# Side-chain replacements in a minibinder against phosphopantetheine adenylyltransferase

The target is phosphopantetheine adenylyltransferase from Micrococcales.

Target sequence: MNRAVCPGSFDPLHNGHIEVIGRAARLFDEVLVAVSTNYAKNYRFSGEERIAFCVDGLAHLPNIRVVPMGAGLLADFCRENGATALVKGLRSSLDFDYELPMATMNRHLAAVETVFLPTGTDFAHVSSTLLKEVAALGGDIRPFVPDAVLRRLNPSAGDGSADADVEEAATDVDGTAGGTP

Starting binder sequence: GGEKRYEEMTEDERRLYDAAEKLQDYYEEIKDREDVDDEILDMLEEKHDDFADFRVARLPDRLGEEKDLFRKFIVEAAERFIERMKEEVERRRR

In silico complex, binder last:
Amino acid sequence: MNRAVCPGSFDPLHNGHIEVIGRAARLFDEVLVAVSTNYAKNYRFSGEERIAFCVDGLAHLPNIRVVPMGAGLLADFCRENGATALVKGLRSSLDFDYELPMATMNRHLAAVETVFLPTGTDFAHVSSTLLKEVAALGGDIRPFVPDAVLRRLNPSAGDGSADADVEEAATDVDGTAGGTP
Amino acid sequence: GGEKRYEEMTEDERRLYDAAEKLQDYYEEIKDREDVDDEILDMLEEKHDDFADFRVARLPDRLGEEKDLFRKFIVEAAERFIERMKEEVERRRR
């Protein structure tokens, strides 16, 4: 069993992530999509939400499993889950200057190899941070995210979209349903 | 609490904390500049997230003496990354 880990915050998951994970799924028998739950970070979405994004957005891949990853060494996570490879997307040479020493250290700590997959050119410019900023300004993120993510980034874009049909908030109060759970 | 104060940290723990602060400080310095590509901003935030996993004394006891080596390796990687990002910002301006 060749098992790989694809780690990330996925805050939110986007189509660049899905593309890289899909390619990893063709190379390994199983891929664990490890959703970081680091306590020291301010995530836009809860861990439960980010896991749900991944479950829904990766459902077309039969050999993946979405798992939470708490604080601690990524190398120990891999060892504890029987994974011998980490798979990371590589957007540019800028990533490499940081990722190479980390890959070397992870091999030392737990004999886990890091496999870099170059991000496809269609998604090289997509990031969770950019998507959150574009959505907050009312920009169209539909081409870059799965539907579940699109629905959750909707509160600042105003209403009148199909989201009203799938969200619970059908009230007429001020024409906004608010974004609170 | 169980938080360490900065003054209670070892020298290597302080270096890791300072490296994370340098990343955040640089991000805050450049985030509103119109001549900075979003790729740079994304990478700064993403690698700061990596440091949040390593910044505190969470390294397992099994590492023994290698804890200090690991911290030094991470700090050096962060400092090189910051300098690489600064160089790239200036290069793209030209």
């Amino acid at each position: 069993m060749n098992r790989a880990v694809c780690p990330g915050s996925f805050d939110p998951l986007h189509n660049g992530h899905i593309e890289v994970i899909g390619r990893a799924a063709r190379l390994f028998d199983e891929v664990l999509v490890a959703v970081s739950t680091n306590y020291a970070k301010n995530y836009r979405f809860s861990g439960e939400e980010r896991i749900a994004f991944c479950v829904d957005g990766l459902a077309h891949l039969p050999n993946i499993r979405v798992v939470p990853m708490g604080a601690g060494l990524l190398a120990d996570f891999c060892r504890e889950n029987g994974a011998t490879a980490l798979v990371k997307g590589l957007r540019s040479s800028l990533d490499f200057d940081y990722e190479l020493p980390m890959a070397t250290m992870n091999r030392h700590l737990a004999a886990v190899e890091t496999v870099f997959l170059p991000t496809g050119t269609d998604f090289a410019h997509v990031s969770s941070t950019l998507l959150k900023e574009v959505a907050a300004l009312g920009g169209d993120i539909r081409p870059f995210v799965p539907d579940a993510v699109l629905r959750r980034l909707n509160p600042s874009a105003g209403d009148g979209s199909a989201d009203a049909d799938v969200e619970e908030a059908a009230t007429d109060v001020d024409g906004t349903a608010g974004g609170t759970p | 609490g169980g938080e360490k104060r900065y003054e209670e940290m070892t020298e290597d723990e302080r270096r890791l904390y300072d490296a994370a602060e340098k990343l955040q400080d640089y991000y805050e310095e450049i985030k509103d500049r119109e001549d900075v590509d979003d790729e740079i901003l994304d990478m700064l935030e993403e690698k700061h997230d990596d440091f949040a996993d390593f910044r505190v004394a969470r390294l397992p006891d099994r590492l023994g003496e290698e804890k200090d080596l690991f911290r030094k390796f991470i700090v050096e990687a962060a400092e090189r990354f910051i300098e690489r990002m600064k160089e790239e910002v200036e290069r793209r301006r030209r």

All structures and effects on binding described here are computed predictions, not measurements.

## Asp42Lys

The predicted consequence of Asp42Lys is a large loss of binding. Asp42, on binder helix 3, rests against target Ser127 and hydrogen-bonds to it. The lysine candidate cannot be placed reliably on the target, so its contacts offer no explanation. The starting design remains the parent sequence.

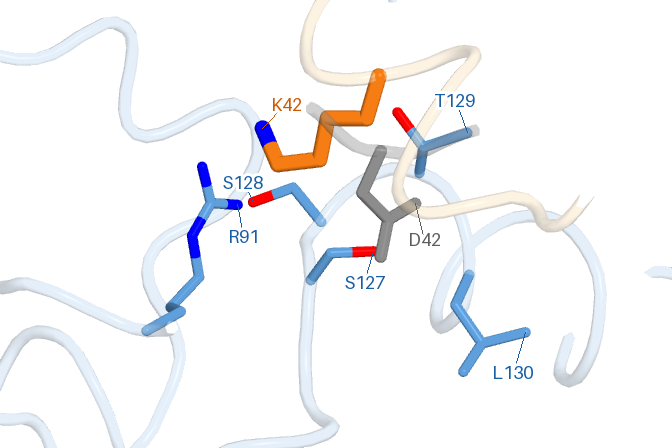
Asp42Lys near target Arg91, Ser127 and Thr129, with the old side chain gray, the new one orange and target residues blue. Here and below, any dashes link polar atoms that lie close in one sampled model; only those that persist from model to model count as bonds in the text.

## Ala52Tyr

For this binder, Ala52Tyr is predicted to be binding-neutral. The helix 3 alanine only grazes target Asn38 and Ala40, whereas tyrosine lies against them. The added contact brings no evident benefit, and alanine stays.

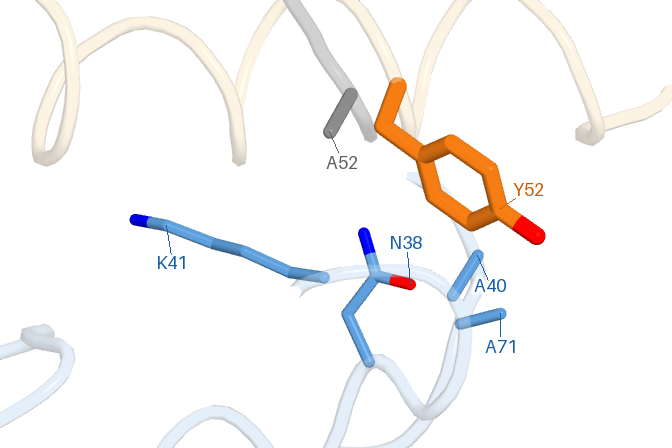
Ala52Tyr beside target Asn38, Ala40 and Lys41.

## Phe54Met

With Phe54Met, the binder is expected to bind about as well as before. Phe54, on helix 3, touches target Leu73 and Met102. Methionine keeps the Met102 contact, while binder Glu66 loses its hydrogen bond to target His108. Another sizeable hydrophobic side chain apparently suffices, but the replacement is not adopted.

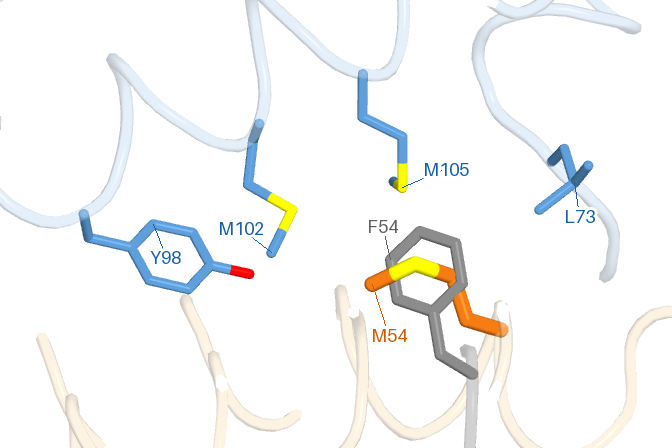
Phe54Met among target Leu73, Met102 and Met105.

## Arg80Lys

Between the parent sequence and the Arg80Lys candidate, prediction favors neither. This helix 4 position keeps its positive charge, and neither side chain engages the target persistently. Arginine is retained.

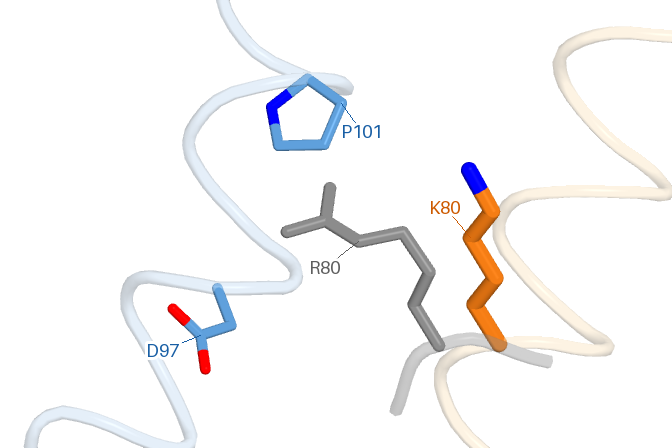
Arg80Lys with target Asp97 and Pro101.

## Arg58Ile

For Arg58Ile, the predicted outcome is no change in affinity. Neither residue makes a lasting target contact from this binder loop. Binder Asp53 loses its hydrogen bond to target Asn38 at no apparent cost, and the parent sequence stands.

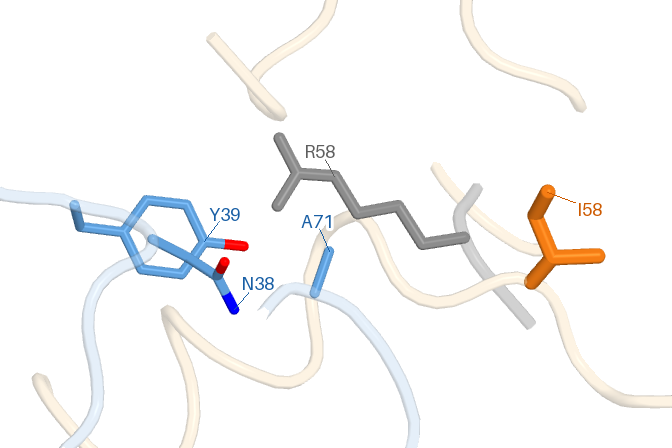
Arg58Ile with target Asn38, Tyr39 and Ala71.

## Arg58Val

The Arg58Val candidate is modelled to bind about as strongly as the parent sequence. Valine likewise finds no stable partner on the target, suggesting that position 58 contributes little to recognition. It is not carried forward.

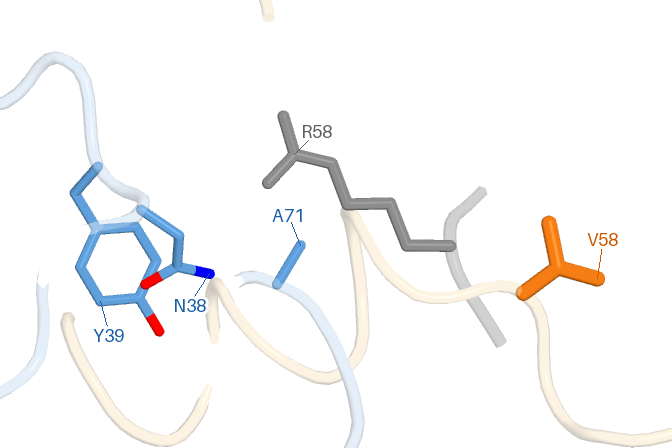
Arg58Val with target Asn38, Tyr39 and Ala71.

## Asp53Gln

Asp53Gln brings a predicted gain in binding. On helix 3, aspartate hydrogen-bonds to target Asn38; glutamine instead lies against target Leu73 and hydrogen-bonds to the backbone of Leu74. In the adjoining binder loop, Ala57 meets target Leu73, and Pro60 moves from that residue to target Leu109.

The longer, neutral amide plausibly suits a site where a hydrophobic side chain adjoins an accessible backbone. This candidate becomes the parent sequence.

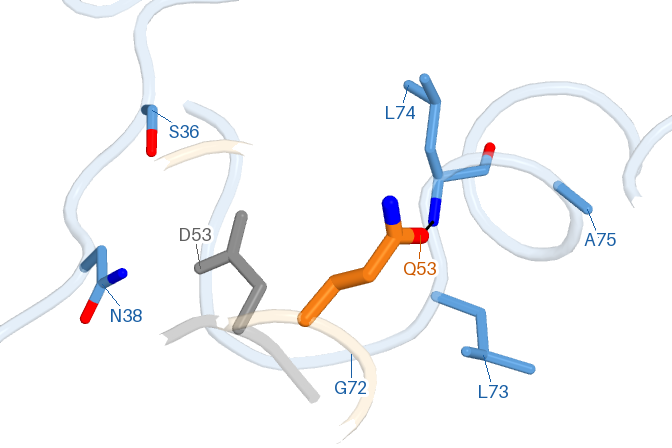
Asp53Gln near target Asn38, Leu73 and Leu74.

## Met43Lys

Met43Lys is predicted to hinder binding. The helix 3 methionine sits against target Leu94 and Asp95. Lysine forms a salt bridge with Asp95, but gives up Leu94 and brings positive charge near target Arg91. Binder Glu46 loses its salt bridge to that arginine, and binder Asp50 its hydrogen bond to target Tyr98. These losses seem to outweigh the new pairing, and methionine stays.

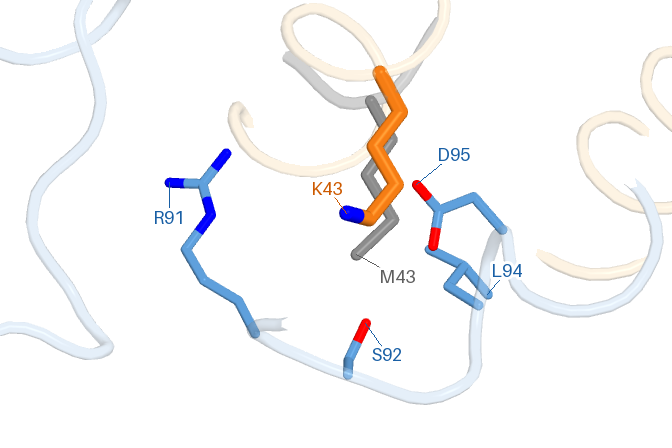
Met43Lys among target Arg91, Leu94 and Asp95.

## Glu46Gln

With Glu46Gln, the binder ends up with weaker predicted binding. Glu46, on helix 3, forms a salt bridge with target Arg91, while glutamine holds no persistent contact. The attraction is probably worth more than relief from the like charge of nearby target Asp95. Glutamate is retained.

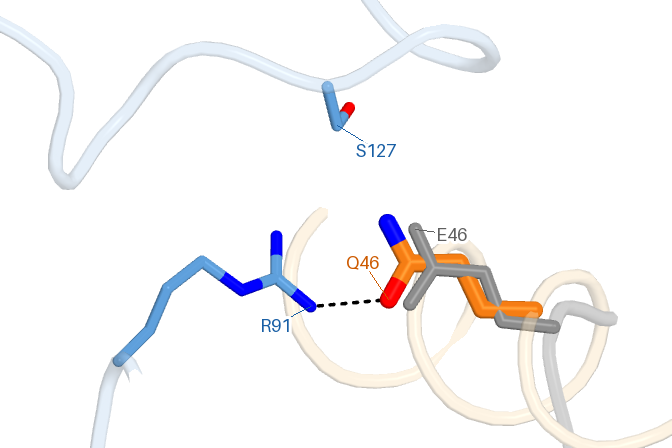
Glu46Gln near target Arg91 and Ser127.

## Ala77Ile

Of the parent sequence and the Ala77Ile candidate, the better predicted binder is the candidate. From helix 4, alanine reaches only target Pro101, whereas isoleucine also meets Tyr98 and Met102. The branched side chain appears to fill space over this hydrophobic stretch of target helix. Ala77Ile joins Asp53Gln in the parent sequence.

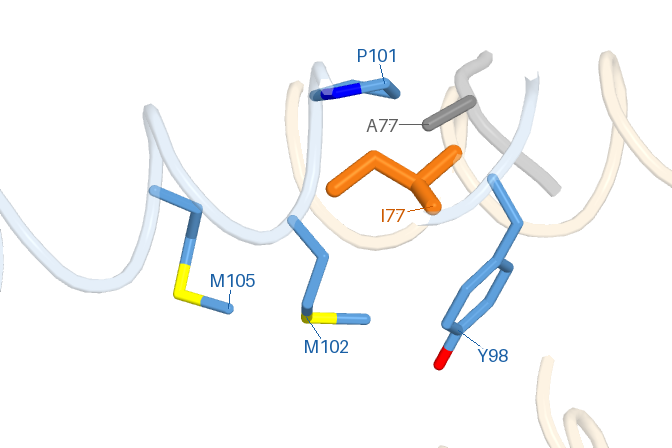
Ala77Ile facing target Tyr98, Pro101 and Met102.

## Ile77Tyr

For Ile77Tyr, the computed outcome is a large loss of affinity. Tyrosine still touches target Tyr98, Pro101 and Met102, and adds a hydrogen bond to the Tyr98 backbone, so the local contacts do not explain the loss. Its bulk may disturb the fit elsewhere: binder Asp42 no longer rests on target Thr129, nor binder Met43 on target Arg91. Isoleucine stays.

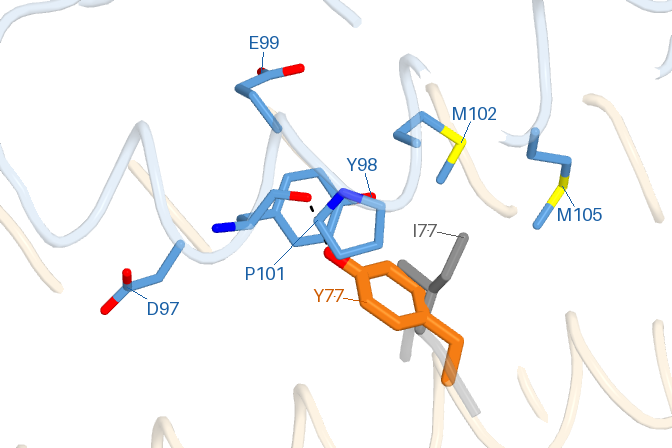
Ile77Tyr facing target Tyr98, Pro101 and Met102.

## Phe73Tyr

The Phe73Tyr candidate is expected to bind about as strongly as the parent sequence. Either ring on helix 4 covers target Pro101 and Met105, and the hydroxyl adds a hydrogen bond to the Pro101 backbone. That bond may merely repay the cost of removing water from the hydroxyl. Phenylalanine is kept.

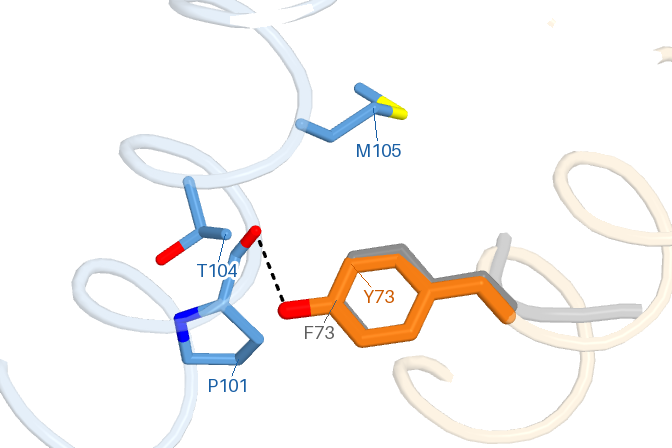
Phe73Tyr beside target Pro101, Thr104 and Met105.

## Phe54Gly

The predicted consequence of Phe54Gly is a large loss of binding. In the current parent sequence, Phe54 contacts target Leu73, Met102 and Met105; glycine only brushes target Gly72. The binder shifts, and its Gln53 loses the hydrogen bond to target Leu74. Given the earlier tolerance of methionine, the likely requirement is hydrophobic bulk, although glycine may also weaken the helix. The candidate is discarded.

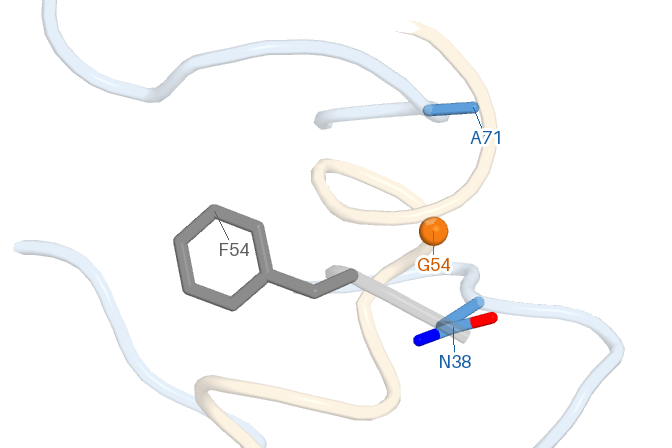
Phe54Gly near target Asn38 and Ala71, with the old binder superimposed on the new pose.

## Asp42Thr

Asp42Thr is binding-neutral in the prediction. Asp42 now forms a salt bridge with target Arg91 and hydrogen bonds with target Ser127 and Thr129. Threonine merely leans on Ser127. Changes elsewhere may compensate, as binder Glu45 settles against target Thr129 and binder Asp38 escapes the like charge of target Glu133. The parent sequence is unchanged.

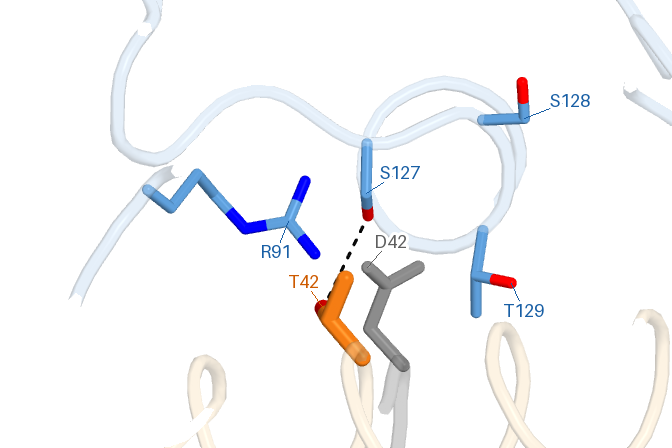
Asp42Thr near target Arg91, Ser127 and Thr129.

## Glu39Gly

With Glu39Gly, modelled binding is about as good as before. Removing this helix 3 side chain removes a hydrogen bond to target Ser92, which therefore seems dispensable. The replacement is not adopted.

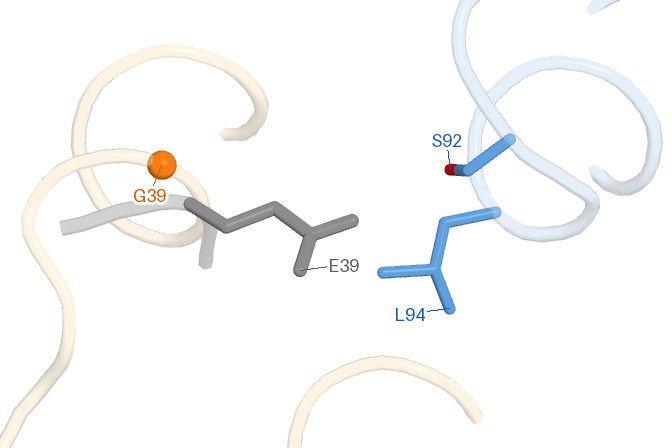
Glu39Gly near target Ser92 and Leu94.

## Asp50Arg

Between the parent sequence and the Asp50Arg candidate, prediction favors the parent by a wide margin. Asp50, on helix 3, pairs with target Lys88 and both touches and hydrogen-bonds to target Tyr98. Arginine gains a salt bridge with target Glu99, but abandons Tyr98 and sets a like charge beside Lys88. The site appears to prefer a short acidic residue, and aspartate stays.

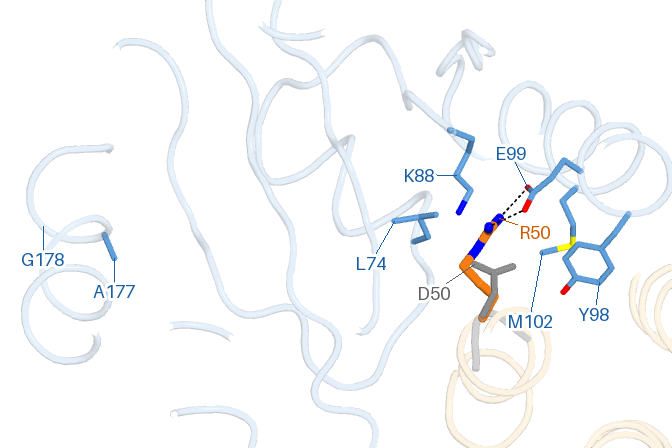
Asp50Arg among target Lys88, Tyr98 and Glu99.

## Gln53Arg

For Gln53Arg, the predicted outcome is a loss of affinity. Arginine leaves target Leu73 and Leu74, lies against target Met69 and Gly72, and hydrogen-bonds to target Ser36 and the Gly70 and Gly72 backbone. Meanwhile, binder Asp50 loses its salt bridge to target Lys88, and binder Pro60 its contact with target Leu109. The new interactions apparently fail to replace the old, and glutamine is retained.

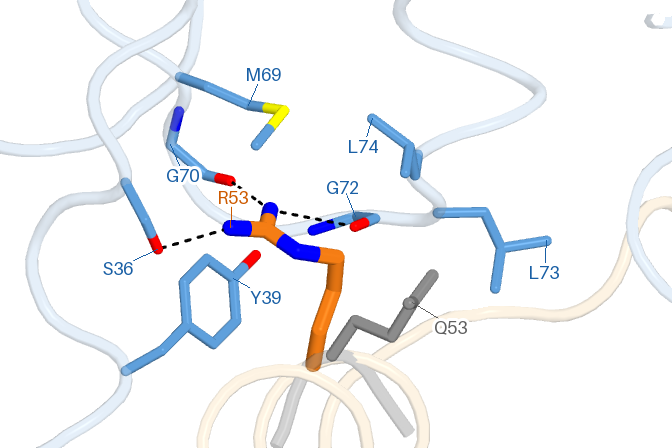
Gln53Arg among target Ser36, Met69, Gly72, Leu73 and Leu74.

## Asp42Lys

Made in the current parent sequence, Asp42Lys leaves predicted binding about as strong as before. Lysine gives up the aspartate's salt bridge and hydrogen bonds. It lies along target Arg91, despite the like charge, touches target Val126 and Ser127, and hydrogen-bonds to the target backbone at Phe123, Ala124 and Val126.

The same replacement is very costly in the starting design. Binder Gln53 and Ile77 may now secure the complex enough to accommodate it, though their shares cannot be separated. Lysine is not carried forward.

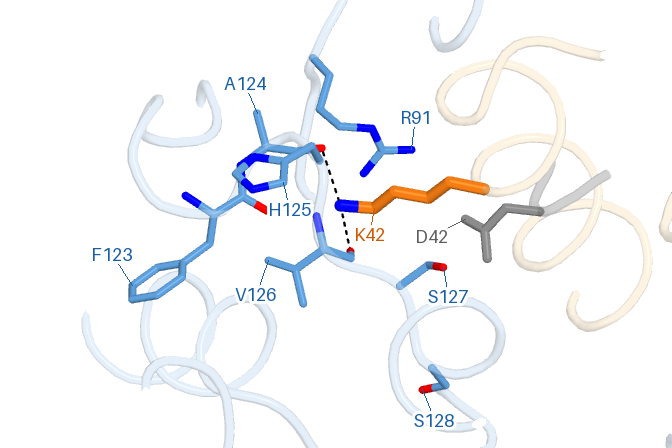
Asp42Lys near target Arg91, Phe123, Ala124 and Val126.

## Asp53Gln/Ala77Ile

The best design overall carries Asp53Gln/Ala77Ile. It is predicted to bind far better than the starting design, with a confidently modelled interface.

Final binder sequence: GGEKRYEEMTEDERRLYDAAEKLQDYYEEIKDREDVDDEILDMLEEKHDDFAQFRVARLPDRLGEEKDLFRKFIVEIAERFIERMKEEVERRRR

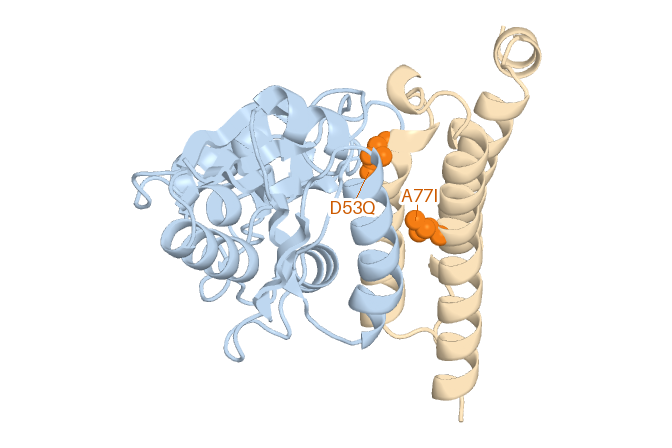
The whole final complex, with the target pale blue, the binder pale orange and the Asp53Gln/Ala77Ile side chains as orange spheres.

## What the target wants from a binder

The predictions favor well-fitted hydrophobic side chains over target Leu73, Tyr98, Pro101, Met102 and Met105. Binder position 54 needs bulk, from phenylalanine or, in the starting design at least, methionine. Position 77 prefers isoleucine to alanine or tyrosine, and position 73 accepts phenylalanine or tyrosine. At binder position 53, glutamine, which reaches the backbone of target Leu74, is favored over aspartate or arginine.

They also favor acidic residues at binder positions 46 and 50, opposite target Arg91 and Lys88 respectively, and methionine at 43 against target Leu94. Binder positions 39, 52, 58 and 80 tolerate the replacements tried, while tolerance at 42 depends on the rest of the sequence.

The choices to avoid in the binder are glycine at 54, tyrosine at 77, loss of charge at 46, and positive charge at 43, 50 or 53. An added hydrogen bond or salt bridge does not by itself promise stronger predicted binding, especially when neighboring contacts are lost.